A minibinder against a Clostridiaceae RNA 2',3'-cyclic phosphodiesterase

The starting design was a 63-residue helical minibinder that sat against the strands and loops of an RNA 2',3'-cyclic phosphodiesterase from Clostridiaceae.

Target: MVKIRIFIAIDFDKSTKSYLQDIKNKLEYYSFKGHFTHEENFHLTLQFIGELQADNIPNLIKSLQECISKHNAFNLSLDKLGGFKKGDSKLMWIGLEHNEKLMRIYEELFLTLKHAKIAFDEKPLKPHITLGRQITLKKEISELINILPIDKLIIPVNTITLMESKQVNGKLKYVSLATFPLNN

Starting binder: MFDIKFFYESNKFKSDIDFLDSLREIAKKEGADYFDLDEFEEFFEEMGDEEMADAFYEFLYEL

This is the structural model for those sequences.
Amino acid sequence: MVKIRIFIAIDFDKSTKSYLQDIKNKLEYYSFKGHFTHEENFHLTLQFIGELQADNIPNLIKSLQECISKHNAFNLSLDKLGGFKKGDSKLMWIGLEHNEKLMRIYEELFLTLKHAKIAFDEKPLKPHITLGRQITLKKEISELINILPIDKLIIPVNTITLMESKQVNGKLKYVSLATFPLNN
Amino acid sequence: MFDIKFFYESNKFKSDIDFLDSLREIAKKEGADYFDLDEFEEFFEEMGDEEMADAFYEFLYEL
């Protein structure tokens, strides 16, 4: 039985990923070291599932299609640079302004996975876009927020994506298994 | 110090979520400083599972 590692996410278009890359490059300038997200991998996670038997993927796709097709497209807006710290090491991210449509989709995805009896991370969603982990900063996070202001970029969300995490030639890659359109 | 590779290999968790939740329970009992995050980062990188790393680090911060 083949297992694959999956999560449900909002993927971004090229222009959005380019903007996030520019912010990440500035953050790298203010960092001694870290493990930074590759431009092509920028995303917003909605549900972490982890390993699932590949045989279960077709039924999951069907359930996700039914759930997601009931929701309308919406816009996200970037918020501020932020971080979580443990000792000297940081998880750094860009926040998102509160969005009720996003949270309703998250809640319906939660119920869909519960009804499908699929194990998933049930921790409440705190929307964010990871820039990097294990980052050692040259400045305090509060200083960086002032130096690296984030444009309130409006990001249209027209699809939700089921992603596979895999190692390809020693590099982490996210591969789309399915894309689910929202209503317009 | 907590040995994440030994913990993972010895326990044969049924799912990545059971593993993650077990780590969270240890963190609640022992506190955030109990873990060597450099060792954790290496482990998660070998697994190819940065989503689990993000989920666990976020949990630690909220303790």

The binder's second helix lay near the target's Phe48 and Asp121, its third reached Gln134, and its fourth ran past His43, Arg133 and Lys123. All structures and effects here came from computation, with nothing measured in an experiment. Each candidate was compared with its parent, the best design up to that point.

The first candidate was E51S+E58D. Binder Glu51 had hydrogen-bonded to target His43 and Thr45 and rested against Phe7 and Phe48, while binder Glu58 touched Phe84 and paired with Lys123. Predicted affinity was much lower. The complex could not be modelled reliably, so lost reach from the shorter side chains was only a guess.

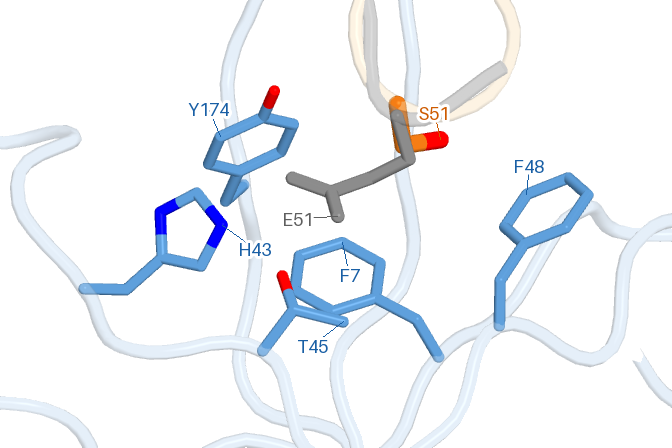
E51S (old side chain gray, new orange) is shown with target Phe7, His43, Thr45 and Phe48 (blue). The close-ups each come from a single predicted structure, whose polar contacts are dashed; the description keeps to bonds found in a majority of the models.

In E50D+A55R, binder Glu50 had paired with target Arg133 and touched Leu172, and binder Ala55 had only grazed Asp121. This candidate ranked higher and became the parent. Asp50 kept both partners, while Arg55 lay against target Phe48, formed a salt bridge with Asp121 and hydrogen-bonded to the Lys123 backbone. A long, positive side chain plausibly suited this spot between a ring and an acid, though the two mutations were not separated.

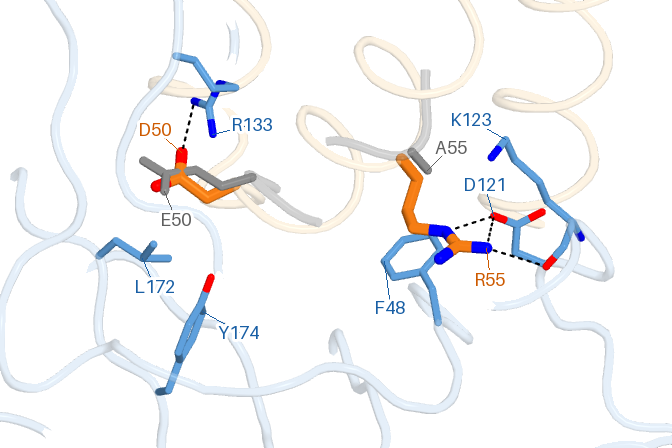
E50D and A55R are shown with target Phe48, Asp121, Lys123, Arg133 and Leu172.

D54F+R55W replaced that arginine along with binder Asp54, which in the starting design bonded to target Thr130 and Arg133. It ranked far lower. No trustworthy pose emerged, but two bulky neighboring rings may have crowded the interface while removing charge pairs.

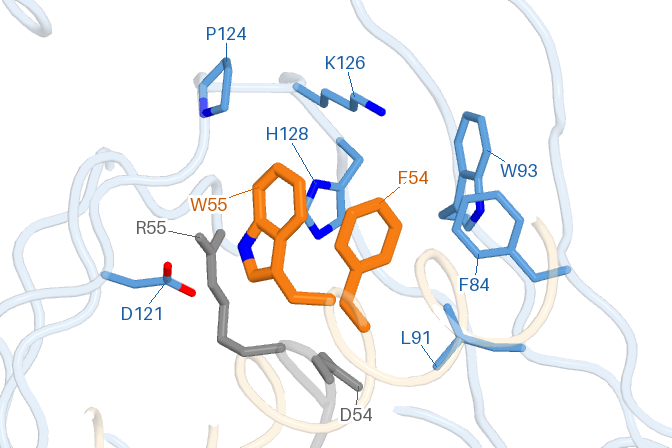
D54F and R55W are shown with target Phe84, Leu91, Trp93, Asp121 and His128.

M47L+M52L changed two binder methionines, which touched target Arg5 and Phe48 respectively. Predicted affinity was essentially unchanged, and the parent stayed. Each leucine kept the same partner, suggesting that either nonpolar side chain could serve.

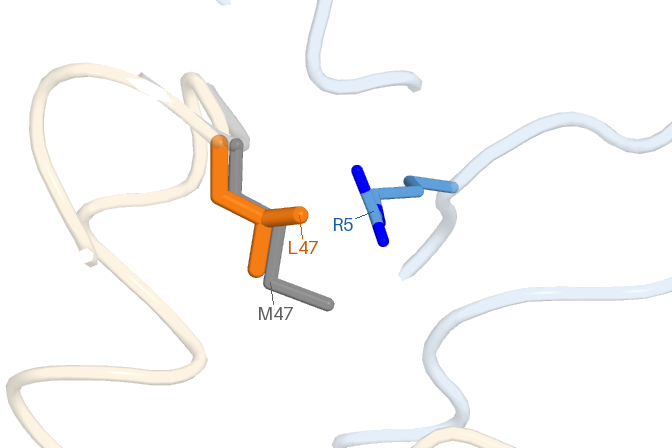
M47L is shown with target Arg5.

Y8L+E51D altered binder Tyr8, which just brushed target Arg5, and binder Glu51 at the His43 site. The candidate ranked lower. Leu8 made no consistent contact, and Asp51 kept the hydrogen bonds to target His43 and Thr45 but stopped packing against Phe7 and Thr45. Being one carbon shorter, it probably filled the site less well.

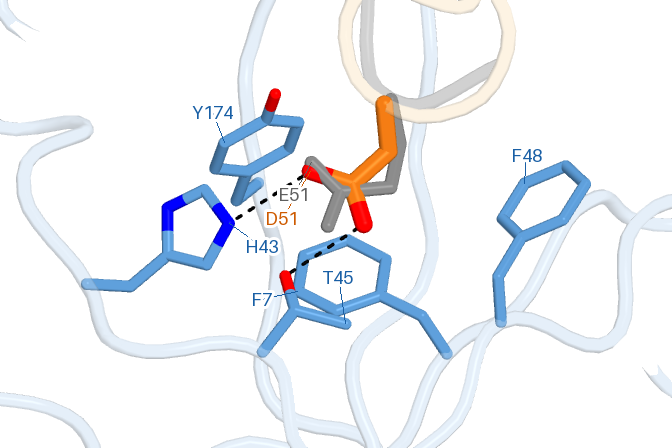
E51D is shown with target Phe7, His43, Thr45 and Phe48.

With A32S+R55M, the residues replaced were binder Ala32, in a loop against target Lys86, and Arg55, the partner of target Asp121. Predicted affinity was lower. Ser32 hardly reached Lys86, and Met55 still touched Phe48 but lost both polar links. Nonpolar length alone seemed a poor substitute for arginine.

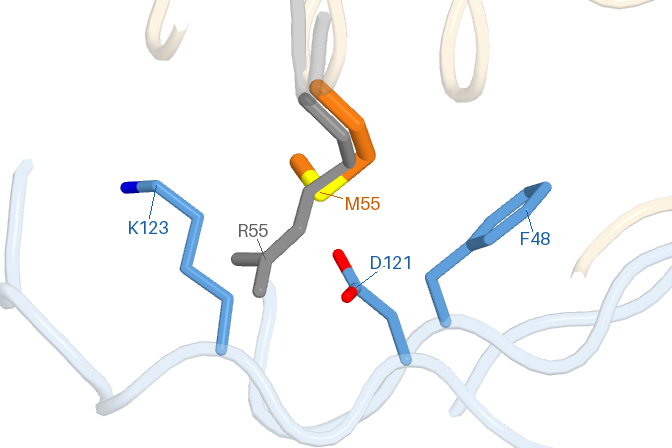
R55M is shown with target Phe48, Asp121 and Lys123.

M47L+Y57F involved binder Met47, against target Arg5, and binder Tyr57, against Arg133 and Gln134. The pair ranked higher and both were carried forward. The new residues kept the same partners, so the tyrosine hydroxyl appeared dispensable. Elsewhere, binder Glu51 gained a backbone hydrogen bond to target Tyr174 and Glu58 reached Leu91, but other contacts vanished, leaving no clear explanation.

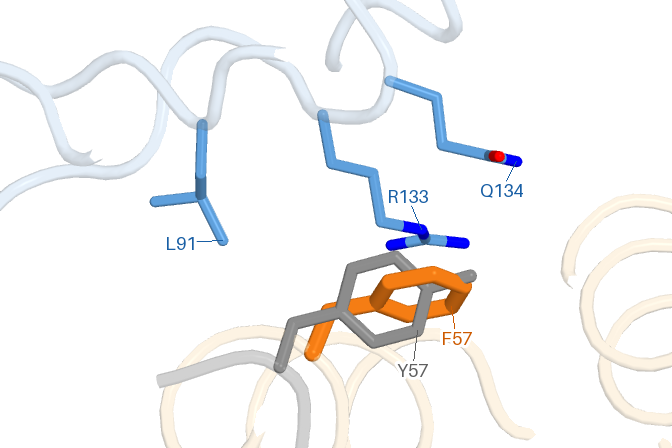
Y57F is shown with target Leu91, Arg133 and Gln134.

E41K+E51H replaced binder Glu41, which touched target His35 and bonded to Arg133 and Gln134, together with Glu51 at the His43 site. Predicted affinity was far lower. Lys41 lost both bonds and put a positive charge beside the target arginine. His51 still hydrogen-bonded to His43 and Thr45, so the damage could have come from the charge reversal, the missing carboxylate at 51, or both.

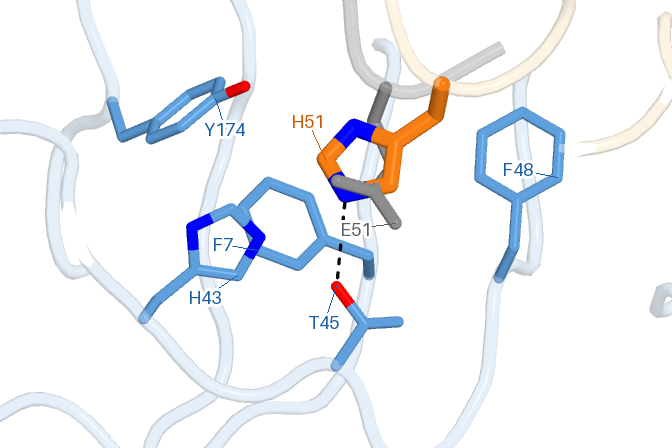
E51H is shown with target Phe7, His43, Thr45, Phe48 and Tyr174.

In M52L+D54M, binder Met52 had rested on target Phe48, and binder Asp54 had a salt bridge with Arg133. This candidate ranked higher and took over as parent. Leu52 stayed on Phe48, while Met54 traded the salt bridge for packing against Thr130 and Arg133. A flexible nonpolar chain may have fitted where phenylalanine's rigid ring might not, with binder Glu41 and Asp50 still balancing the arginine's charge.

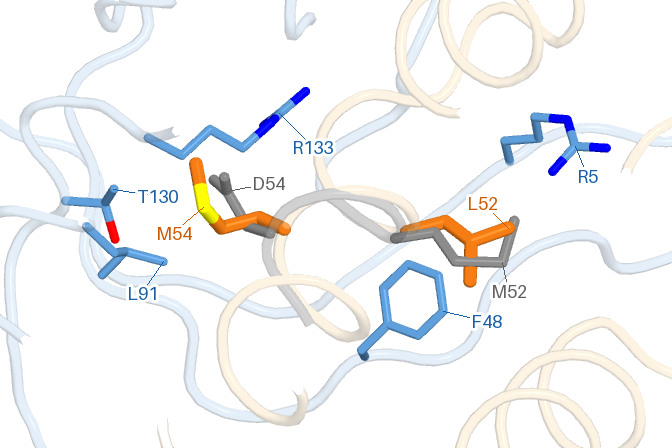
D54M and M52L are shown with target Phe48, Thr130 and Arg133.

R55N+L63I changed binder Arg55, against target Phe48 and Asp121, and the terminal Leu63, whose backbone bonded to target Lys86. It ranked much lower. Ile63 preserved that bond, whereas Asn55 kept only Phe48, making the lost salt bridge the likelier cause.

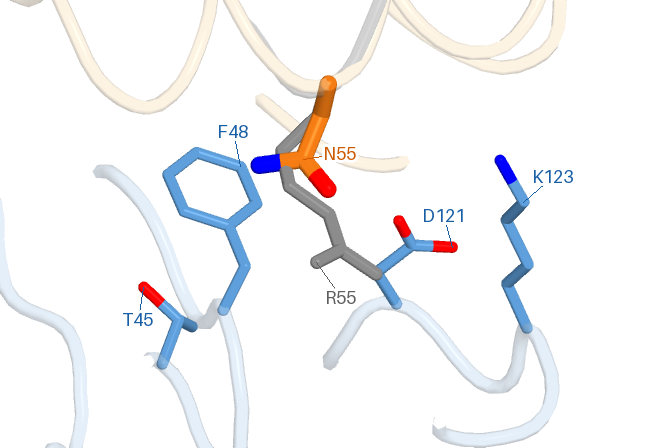
R55N is shown with target Phe48, Asp121 and Lys123.

R24G+E51Y removed binder Arg24, another partner of target Asp121, and swapped Glu51 at the His43 site. The result was a much lower predicted affinity. Gly24 had no lasting contact and may have loosened its helix. Tyr51 lay against target Phe7, Phe48 and Tyr174 without the hydrogen bonds to His43 and Thr45, which aromatic packing apparently did not make up for.

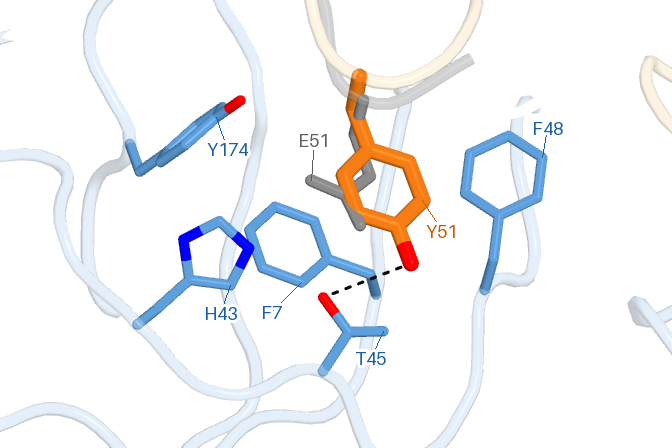
E51Y is shown with target Phe7, His43, Thr45, Phe48 and Tyr174.

In D16W+A32W, binder Asp16 had paired with target Arg5 and hydrogen-bonded to the backbone of the target's own Glu51, while binder Ala32 touched Lys86. The candidate ranked far lower. Trp16 leaned on Arg5 without either bond, binder Asp49 also lost its salt bridge to Arg5, and Trp32 scarcely met Lys86. Stripping the target arginine of its acidic partners was probably costly.

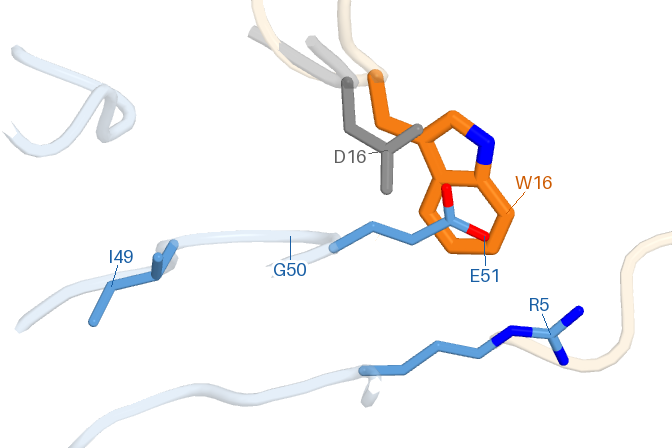
D16W is shown with target Arg5, Ile49, Gly50 and Glu51.

L52A+E58M changed binder Leu52, on target Phe48, and Glu58, which now touched Leu91 and hydrogen-bonded to His128 and Thr130. Predicted affinity was much lower. Ala52 still reached Phe48, presumably covering less of it, and Met58 touched Leu91 and His128 without hydrogen bonding. Either loss could have mattered.

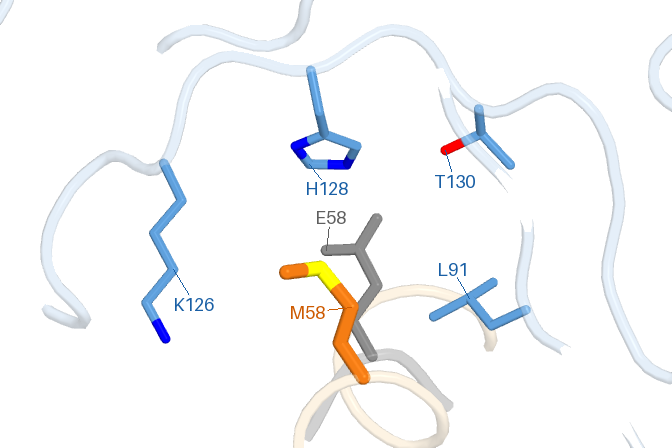
E58M is shown with target Leu91, His128 and Thr130.

R24K+R55M replaced both binder arginines that paired with target Asp121. It ranked lower. Lys24 maintained its salt bridge, while Met55 again touched only Phe48, which pointed once more to the value of the charge at 55.

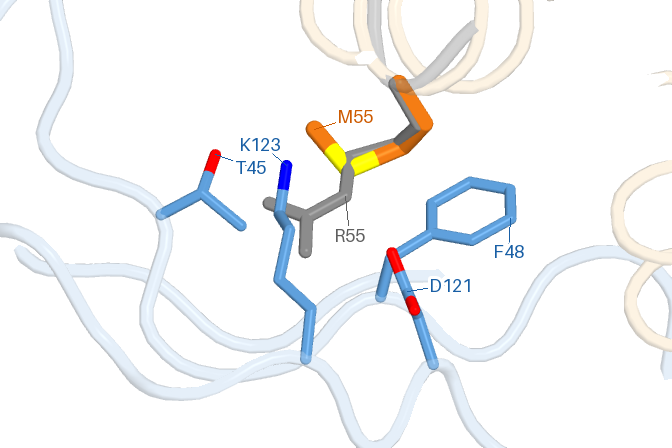
R55M is shown with target Phe48, Asp121 and Lys123.

D38K+E51D altered binder Asp38, in marginal contact with target Gln134, and Glu51 at the His43 site. Its predicted affinity was far lower. Lys38 found no stable partner, and Asp51 held on to target His43 but lost Thr45 and Tyr174, again suggesting that aspartate was too short.

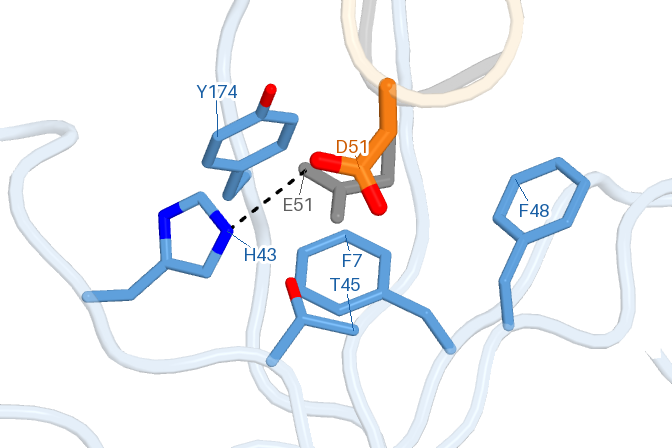
E51D is shown with target Phe7, His43, Thr45, Phe48 and Tyr174.

The best design overall carried M47L+E50D+M52L+D54M+A55R+Y57F. It ranked far higher than the start and had a confidently modelled interface.

Best binder: MFDIKFFYESNKFKSDIDFLDSLREIAKKEGADYFDLDEFEEFFEELGDDELAMRFFEFLYEL

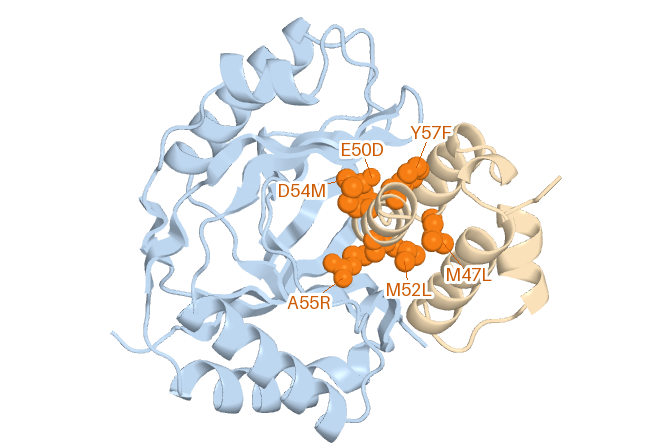
The whole final complex is shown with the target pale blue, the binder pale orange and the side chains that differ from the start as orange spheres.

The predictions favored a binder anchored by its fourth helix, although paired mutations left each position's contribution an inference. The strongest patterns were glutamate at binder position 51, reaching target His43 and Thr45 beside Phe7 and Phe48, and arginine at 55, spanning Phe48 and Asp121. Every candidate that replaced either ranked lower.

Around these, the models preferred acids at binder positions 16 and 49 for target Arg5 and at 41 and 50 for Arg133, glutamate at 58 for His128 and Thr130, and a positive residue at 24 for Asp121. Nonpolar side chains suited the positions in between: leucine or methionine at 47 and 52, methionine at 54 and phenylalanine at 57. The changes to avoid were shortening the glutamates at 51 and 58, removing the charge at 55, putting a positive residue at 41 beside target Arg133, and placing bulky rings at 16, 51 or 54 and 55 together.